Nanobody mutations at the strand and helix surface of a YlxR domain protein

The surface this nanobody covered on its target, a YlxR domain-containing protein from Chloroflexota, consisted of an exposed beta strand, the loops around it and one face of a neighbouring helix. Nonpolar side chains lay where the strand met the helix, with charged residues around the rim.

Target sequence: MSKAKRKRSGVKHVPMRTCIGTRTQHPKRDMIRLIRTDDGHIVIDLTGKRSGSRGAYLSKSRAAAEQAIKYKRLEAEFGQPVLKEDEEAILAFFSQFD

Starting nanobody (VHH) sequence: EVQLVESGGGLVQPGGSLRLSCAASGFDFNYSVLSWVRQAPGKGLEWIGRITFDGSTDYNPSLKSLVTISRDNSKNTLYLQMNSLRAEDTATYYCARDETYSFRVIPGNLGDLDYWGQGTTVTVSS

Structures and outcomes alike were computed, not measured, with binding changes reflecting how a prediction model rated each variant's interface. Numbering is sequential along each chain and follows no antibody scheme.

In the starting model, the binder's CDR3 lay along target residues Val43 to Thr47, held by backbone hydrogen bonds, and also reached the helix around target Ala89 and Phe93. CDR1 and CDR2 met the same helix farther along. Each mutant was made from the best design so far, called the baseline, and compared with it.

1. The p.Tyr31Leu mutant in CDR1 scored above the starting design and became the baseline. Tyrosine had rested against target Gln96 and Phe97 at the end of the helix, and leucine kept only the Phe97 contact. Elsewhere, binder Asp114 gained a hydrogen bond and packing with target Thr47. A compact nonpolar side chain may have suited Phe97 while letting the binder settle better against the loop.

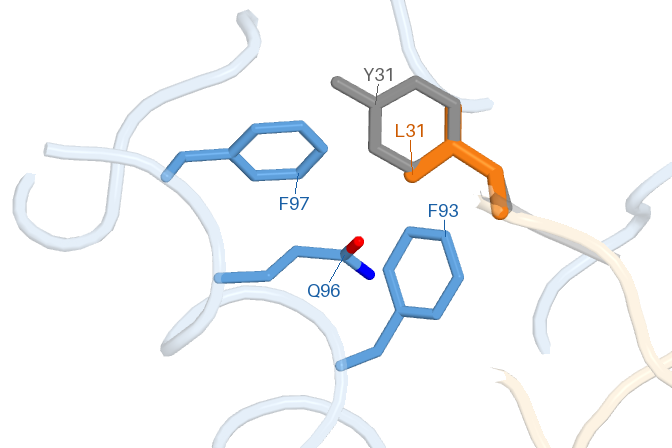
The p.Tyr31Leu site with target Phe93, Gln96 and Phe97, showing the old side chain in gray, the new one in orange and target residues in blue. Throughout, dashed lines are the polar contacts of just the one model drawn; only those that persist from model to model count as bonds in the text.

2. In CDR3, p.Phe103Tyr was predicted to be damaging and was not kept. Phenylalanine had covered Glu88, Ala89 and Ala92 on the target helix, whereas tyrosine reached only Ala89. The contacts between binder Asp114 and target Thr47 also disappeared. The two alanines offered a shallow nonpolar patch, where the added hydroxyl may have displaced the ring.

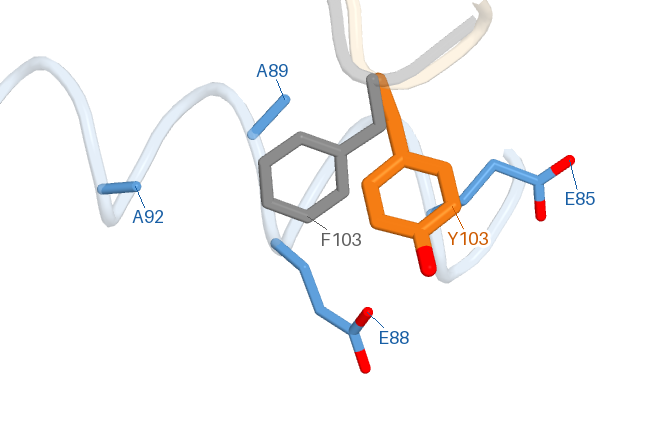
The p.Phe103Tyr site with target Glu85, Glu88, Ala89 and Ala92.

3. With p.Tyr101Met, the design scored far below the baseline. Binder Tyr101 had occupied the middle of the interface, its backbone hydrogen-bonded to target Ile44 and its ring among target Ile44, Leu46, Ala89 and Phe93. The mutant could not be placed reliably, so its contacts were unknown. Methionine is hydrophobic too, but its flexible chain probably could not stand in for a flat ring bridging strand and helix.

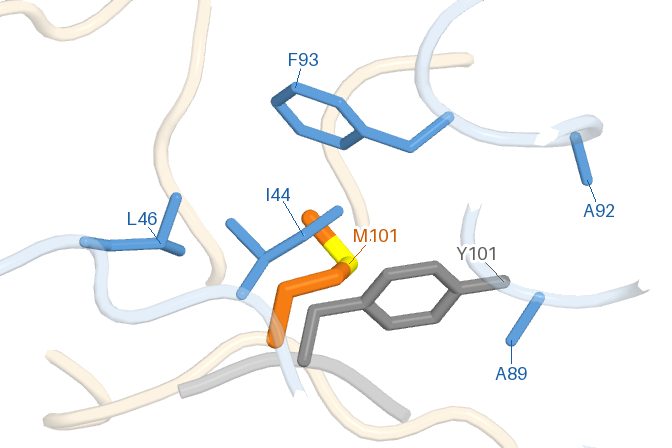
The p.Tyr101Met site among target Ile44, Leu46, Ala89, Ala92 and Phe93.

4. The CDR2 mutation p.Phe53Tyr was predicted to be severely damaging. In the baseline, binder Phe53 lay against target Ala92 and Phe93, but with tyrosine the model found no dependable arrangement. Burying a hydroxyl without a hydrogen-bond partner is costly, which may explain the poor fit to this nonpolar stretch of helix.

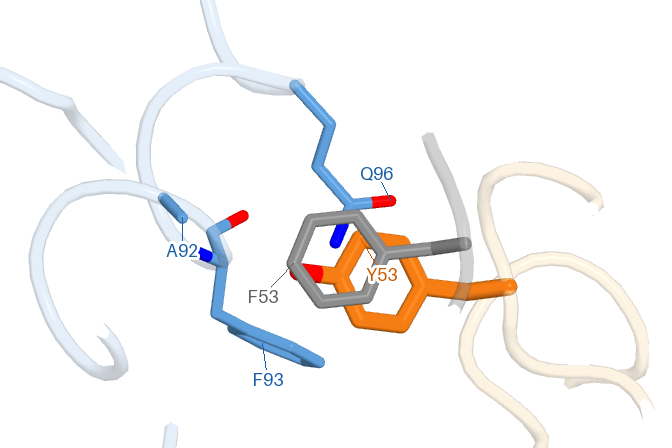
The p.Phe53Tyr site beside target Ala92, Phe93 and Gln96.

5. The p.Thr100Gly mutant in CDR3 scored far below the baseline. Threonine had touched Val43 on the target strand, and the mutant's binding geometry was uncertain. Beta-branched threonine favors an extended backbone, so glycine plausibly both removed a contact and loosened the segment that paired with the target.

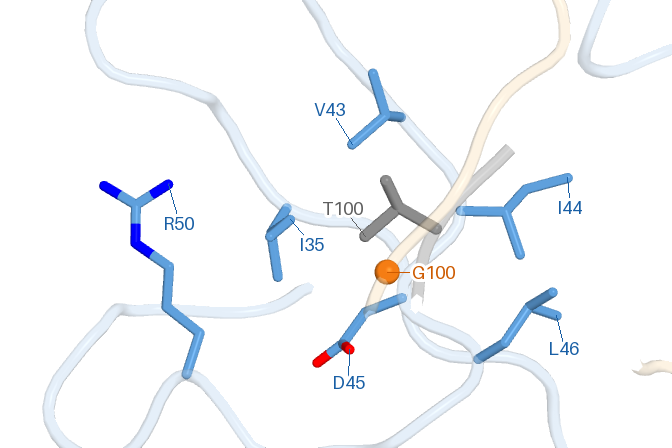
The p.Thr100Gly site with target Ile35, Val43, Ile44, Asp45, Leu46 and Arg50.

6. Two residues along, p.Ser102Tyr was predicted to be highly damaging. Binder Ser102 had also sat against target Val43, and no trustworthy complex emerged with tyrosine. The serine lay between two rings that both contacted the target, and there may have been no room for a third.

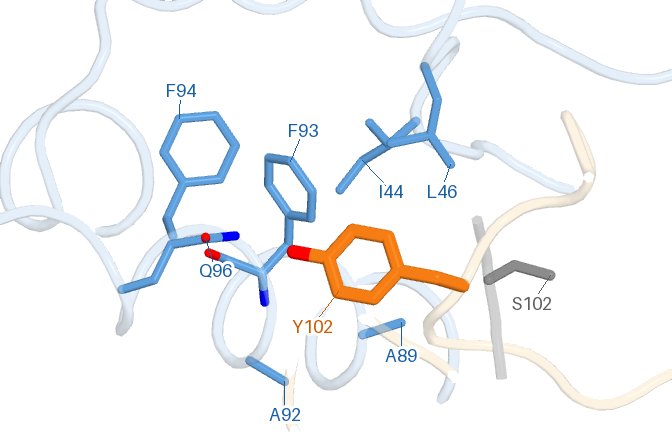
The p.Ser102Tyr mutant laid onto the baseline's pose, with target residues including Ile44, Leu46, Ala89 and Phe93.

7. The CDR3 mutation p.Arg104Tyr was predicted to be tolerated, scoring about level with the baseline, which kept its arginine. That arginine had formed a salt bridge with target Asp39 and leaned on target His41. Tyrosine retained only the His41 contact, suggesting that the salt bridge added little or that ring packing made up for it.

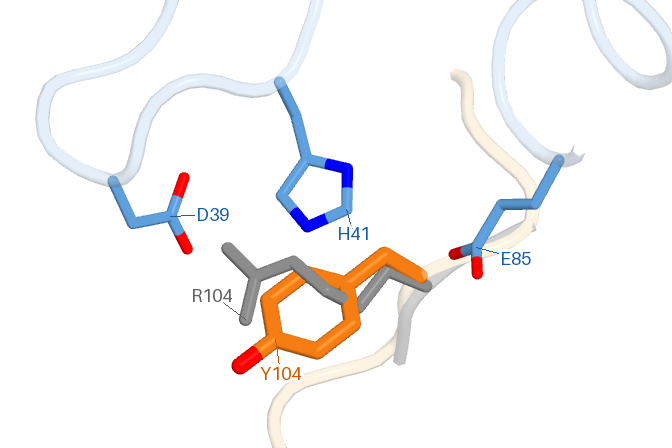
The p.Arg104Tyr site near target Asp39, His41 and Glu85.

8. Back in CDR2, p.Phe53Ile scored far below the baseline. The model gave no reliable picture of what replaced the ring's contacts with target Ala92 and Phe93. Isoleucine is nonpolar but shorter and branched close to the backbone, so hydrophobicity alone did not seem sufficient here.

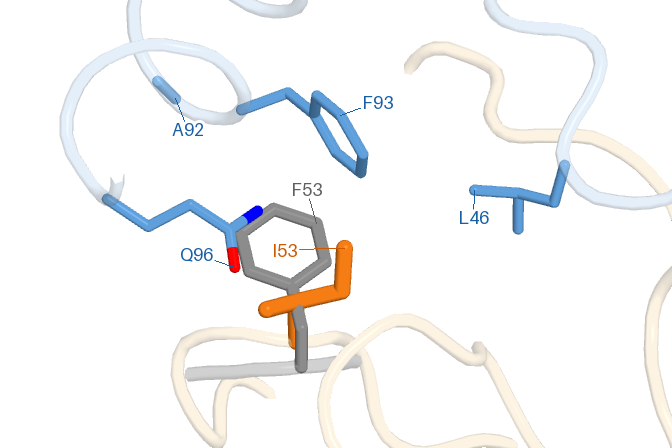
The p.Phe53Ile mutant laid onto the baseline's pose, with target Leu46, Ala92, Phe93 and Gln96.

9. The p.Tyr101Trp mutation was predicted to be strongly damaging. Tyrosine had fitted between Ile44 and Leu46 on one side and Ala89 and Phe93 on the other side of a target groove, while the tryptophan mutant had no well-defined placement. Aromatic character was preserved, so the likely problem was the size and shape of the double ring.

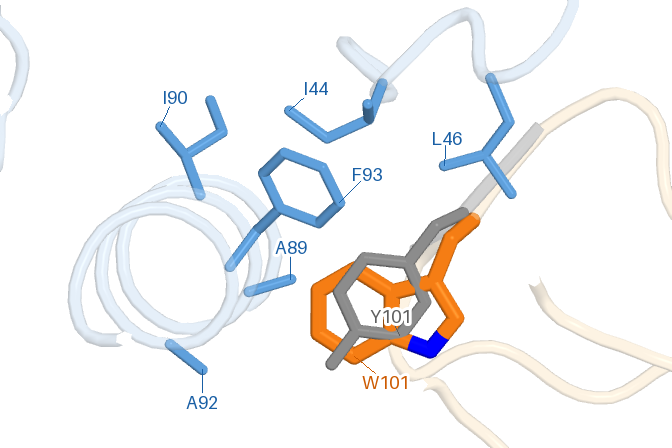
The p.Tyr101Trp site among target Ile44, Leu46, Ala89, Ile90, Ala92 and Phe93.

10. The design carrying p.Thr100Asn scored far below the baseline. Its modelled complex was too uncertain to show whether the contact with target Val43 survived. Asparagine is close to threonine in size but, like glycine, lacks its methyl group and beta branch. This pointed to threonine's shape as the useful feature.

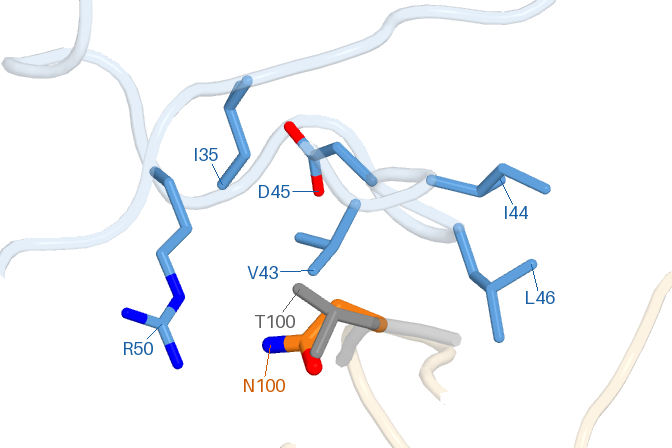
The p.Thr100Asn site with target Ile35, Val43, Ile44, Asp45, Leu46 and Arg50.

11. For p.Phe53Leu, the predicted effect was severely damaging. Leucine often substitutes for phenylalanine, yet here it yielded no convincing complex. Together with the tyrosine and isoleucine results, this suggested that target Ala92 and Phe93 required the reach and flat face of a ring with no polar tip.

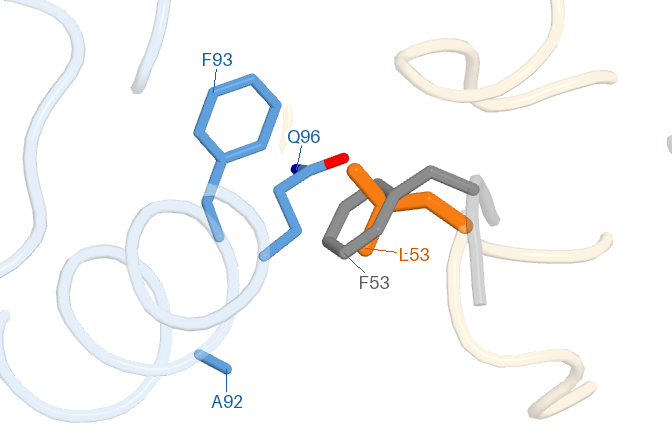
The p.Phe53Leu site beside target Ala92, Phe93 and Gln96.

12. In CDR3, p.Glu99Ala was predicted to be advantageous and joined p.Tyr31Leu in the baseline. Glutamate had made a salt bridge with target Arg50, touched target Lys49 and formed backbone hydrogen bonds with target Leu46 and Thr47. Alanine kept just the backbone bonds. The lost contacts do not explain a gain, but a small side chain may have eased the backbone pairing, and binder Asp112 already offered Arg50 an acidic partner.

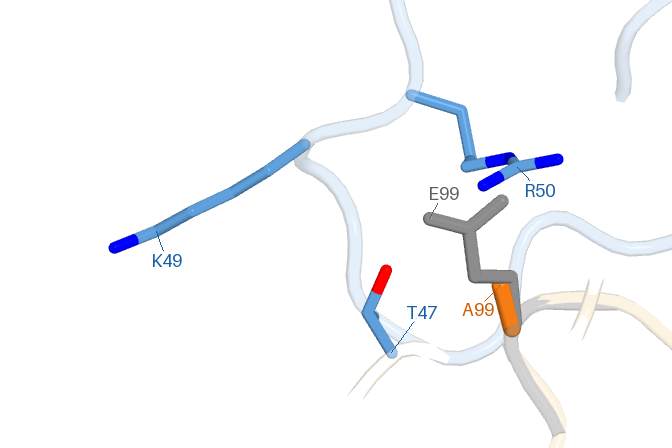
The p.Glu99Ala site next to target Thr47, Lys49 and Arg50.

13. At the same position, p.Ala99Leu scored far below the new baseline. Leucine pressed against target Thr47 and kept the backbone bond to target Leu46, but lost the one to Thr47. Binder Asp114 also lost its hydrogen bond to Thr47, while binder Thr100 picked up a contact with target Ile44. The branched bulk apparently disturbed hydrogen bonds worth more than the added packing.

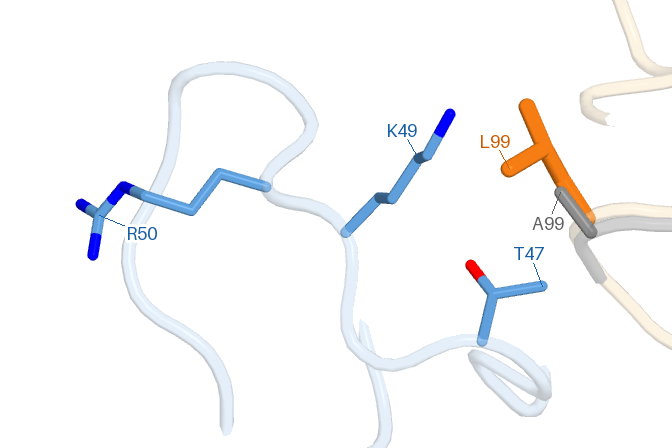
The p.Ala99Leu site next to target Thr47, Lys49 and Arg50.

14. The p.Tyr101Phe mutant scored above the baseline and replaced it. Phenylalanine preserved the backbone bond to target Ile44 and the packing with target Ile44, Leu46, Ala89 and Phe93. Nearby, binder Phe103 gained a contact with target Glu85. Given the methionine and tryptophan results, this nonpolar groove seemed to prefer a six-membered ring, best of all without a hydroxyl.

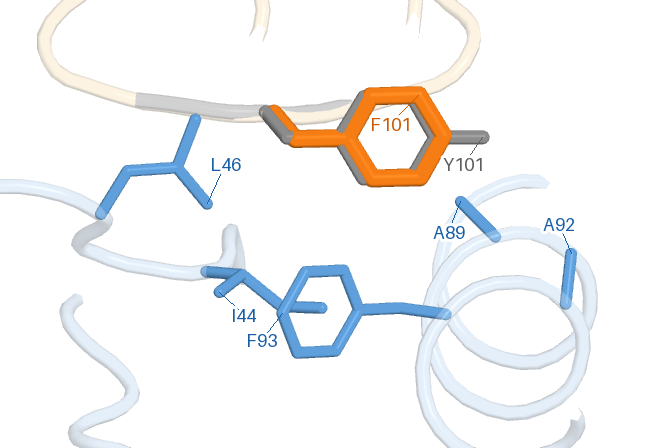
The p.Tyr101Phe site among target Ile44, Leu46, Ala89, Ala92 and Phe93.

15. At the end of CDR3, p.Tyr115Val scored about the same as the baseline and was not carried forward. Neither side chain made a consistent contact with the target, which probably explains why so different a residue was tolerated.

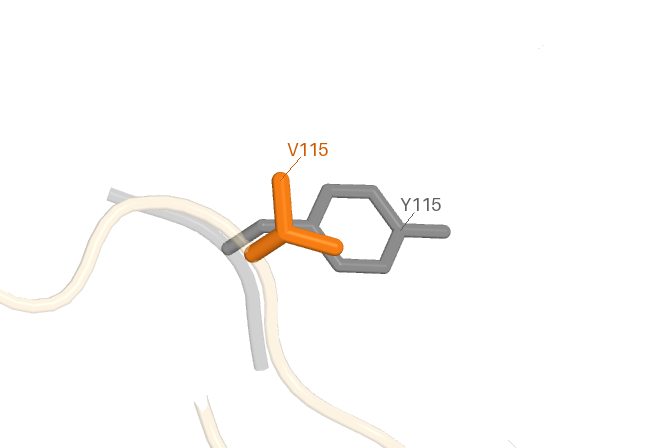
The p.Tyr115Val site, with no target residue close enough to be drawn.

16. The p.Phe103Arg mutation was predicted to be damaging. The baseline's ring spanned target Glu85, Glu88, Ala89 and Ala92, while arginine touched only Ala89 and formed no salt bridge with either glutamate. As with tyrosine, a more polar side chain seemed to cover this helix face less well, despite its acidic border.

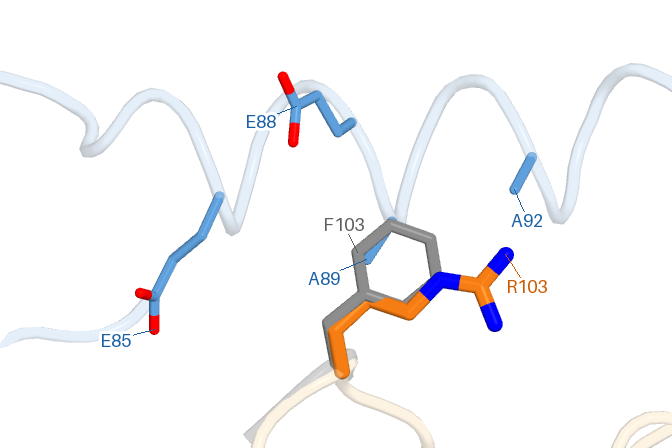
The p.Phe103Arg site with target Glu85, Glu88, Ala89 and Ala92.

17. With p.Ser102Gly, the design scored below the baseline. Serine's contact with target Val43 gave way to glancing approaches to Val43 and Ala89, and binder Phe103 lost its hold on target Glu88, Ala89 and Ala92. Serine may therefore have helped position its neighbour, being less flexible than glycine and much smaller than tyrosine.

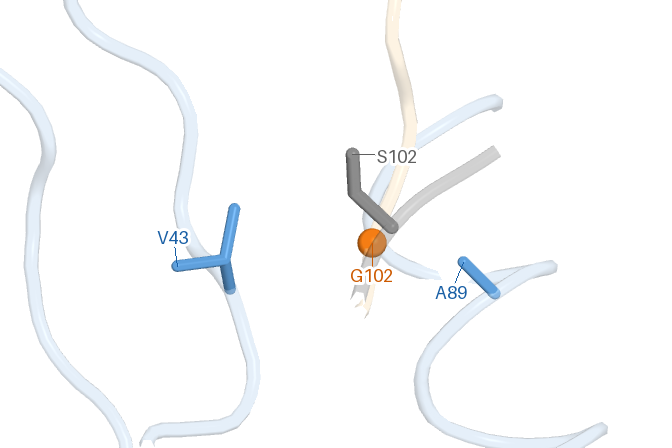
The p.Ser102Gly site with target Val43 and Ala89.

18. Near the start of CDR3, p.Asp98Leu was predicted to be tolerated, with no clear change, and the baseline kept aspartate. Both residues only grazed target Leu46 and Thr47, so the interface appeared to depend little on this side chain's charge.

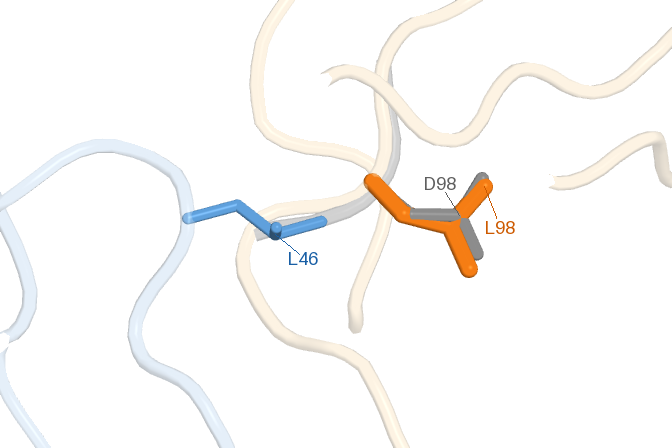
The p.Asp98Leu site with target Leu46.

The best design overall was p.Tyr31Leu + p.Glu99Ala + p.Tyr101Phe. It scored far above the start, and its interface was predicted with confidence.

Final sequence: EVQLVESGGGLVQPGGSLRLSCAASGFDFNLSVLSWVRQAPGKGLEWIGRITFDGSTDYNPSLKSLVTISRDNSKNTLYLQMNSLRAEDTATYYCARDATFSFRVIPGNLGDLDYWGQGTTVTVSS

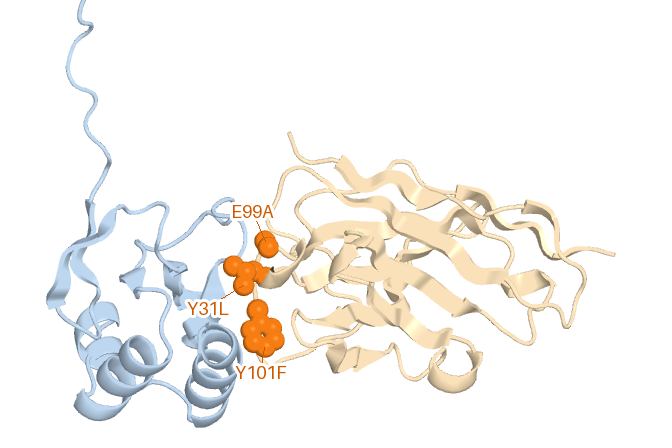
The whole final complex, with the target in pale blue, the binder in pale orange and the side chains that differ from the start as orange spheres.

For this target, the predictions favored a binder that paired its CDR3 backbone with target Ile44, Leu46 and Thr47 and laid nonpolar side chains along the helix. Phenylalanine was the best residue tried at three binder positions: 101 between strand and helix, 53 against target Ala92 and Phe93, and 103 over the alanine patch. Leucine was preferred to tyrosine at binder position 31, and in the final model it touched target Phe93, Gln96 and Phe97. Along the paired segment, the predictions favored compact binder residues, namely Ala99, Thr100 and Ser102.

At the rim, binder Asp112 paired with target Arg50 and binder Asp114 with target Thr47, though neither was tested by mutation. Binder positions 98, 104 and 115 each tolerated the one substitution tried. The predictions disfavored hydroxyls on the three central rings, nonaromatic replacements for them, and tryptophan at 101. They also argued against bulky residues at 99 or 102, glycine at 100 or 102, and asparagine at 100.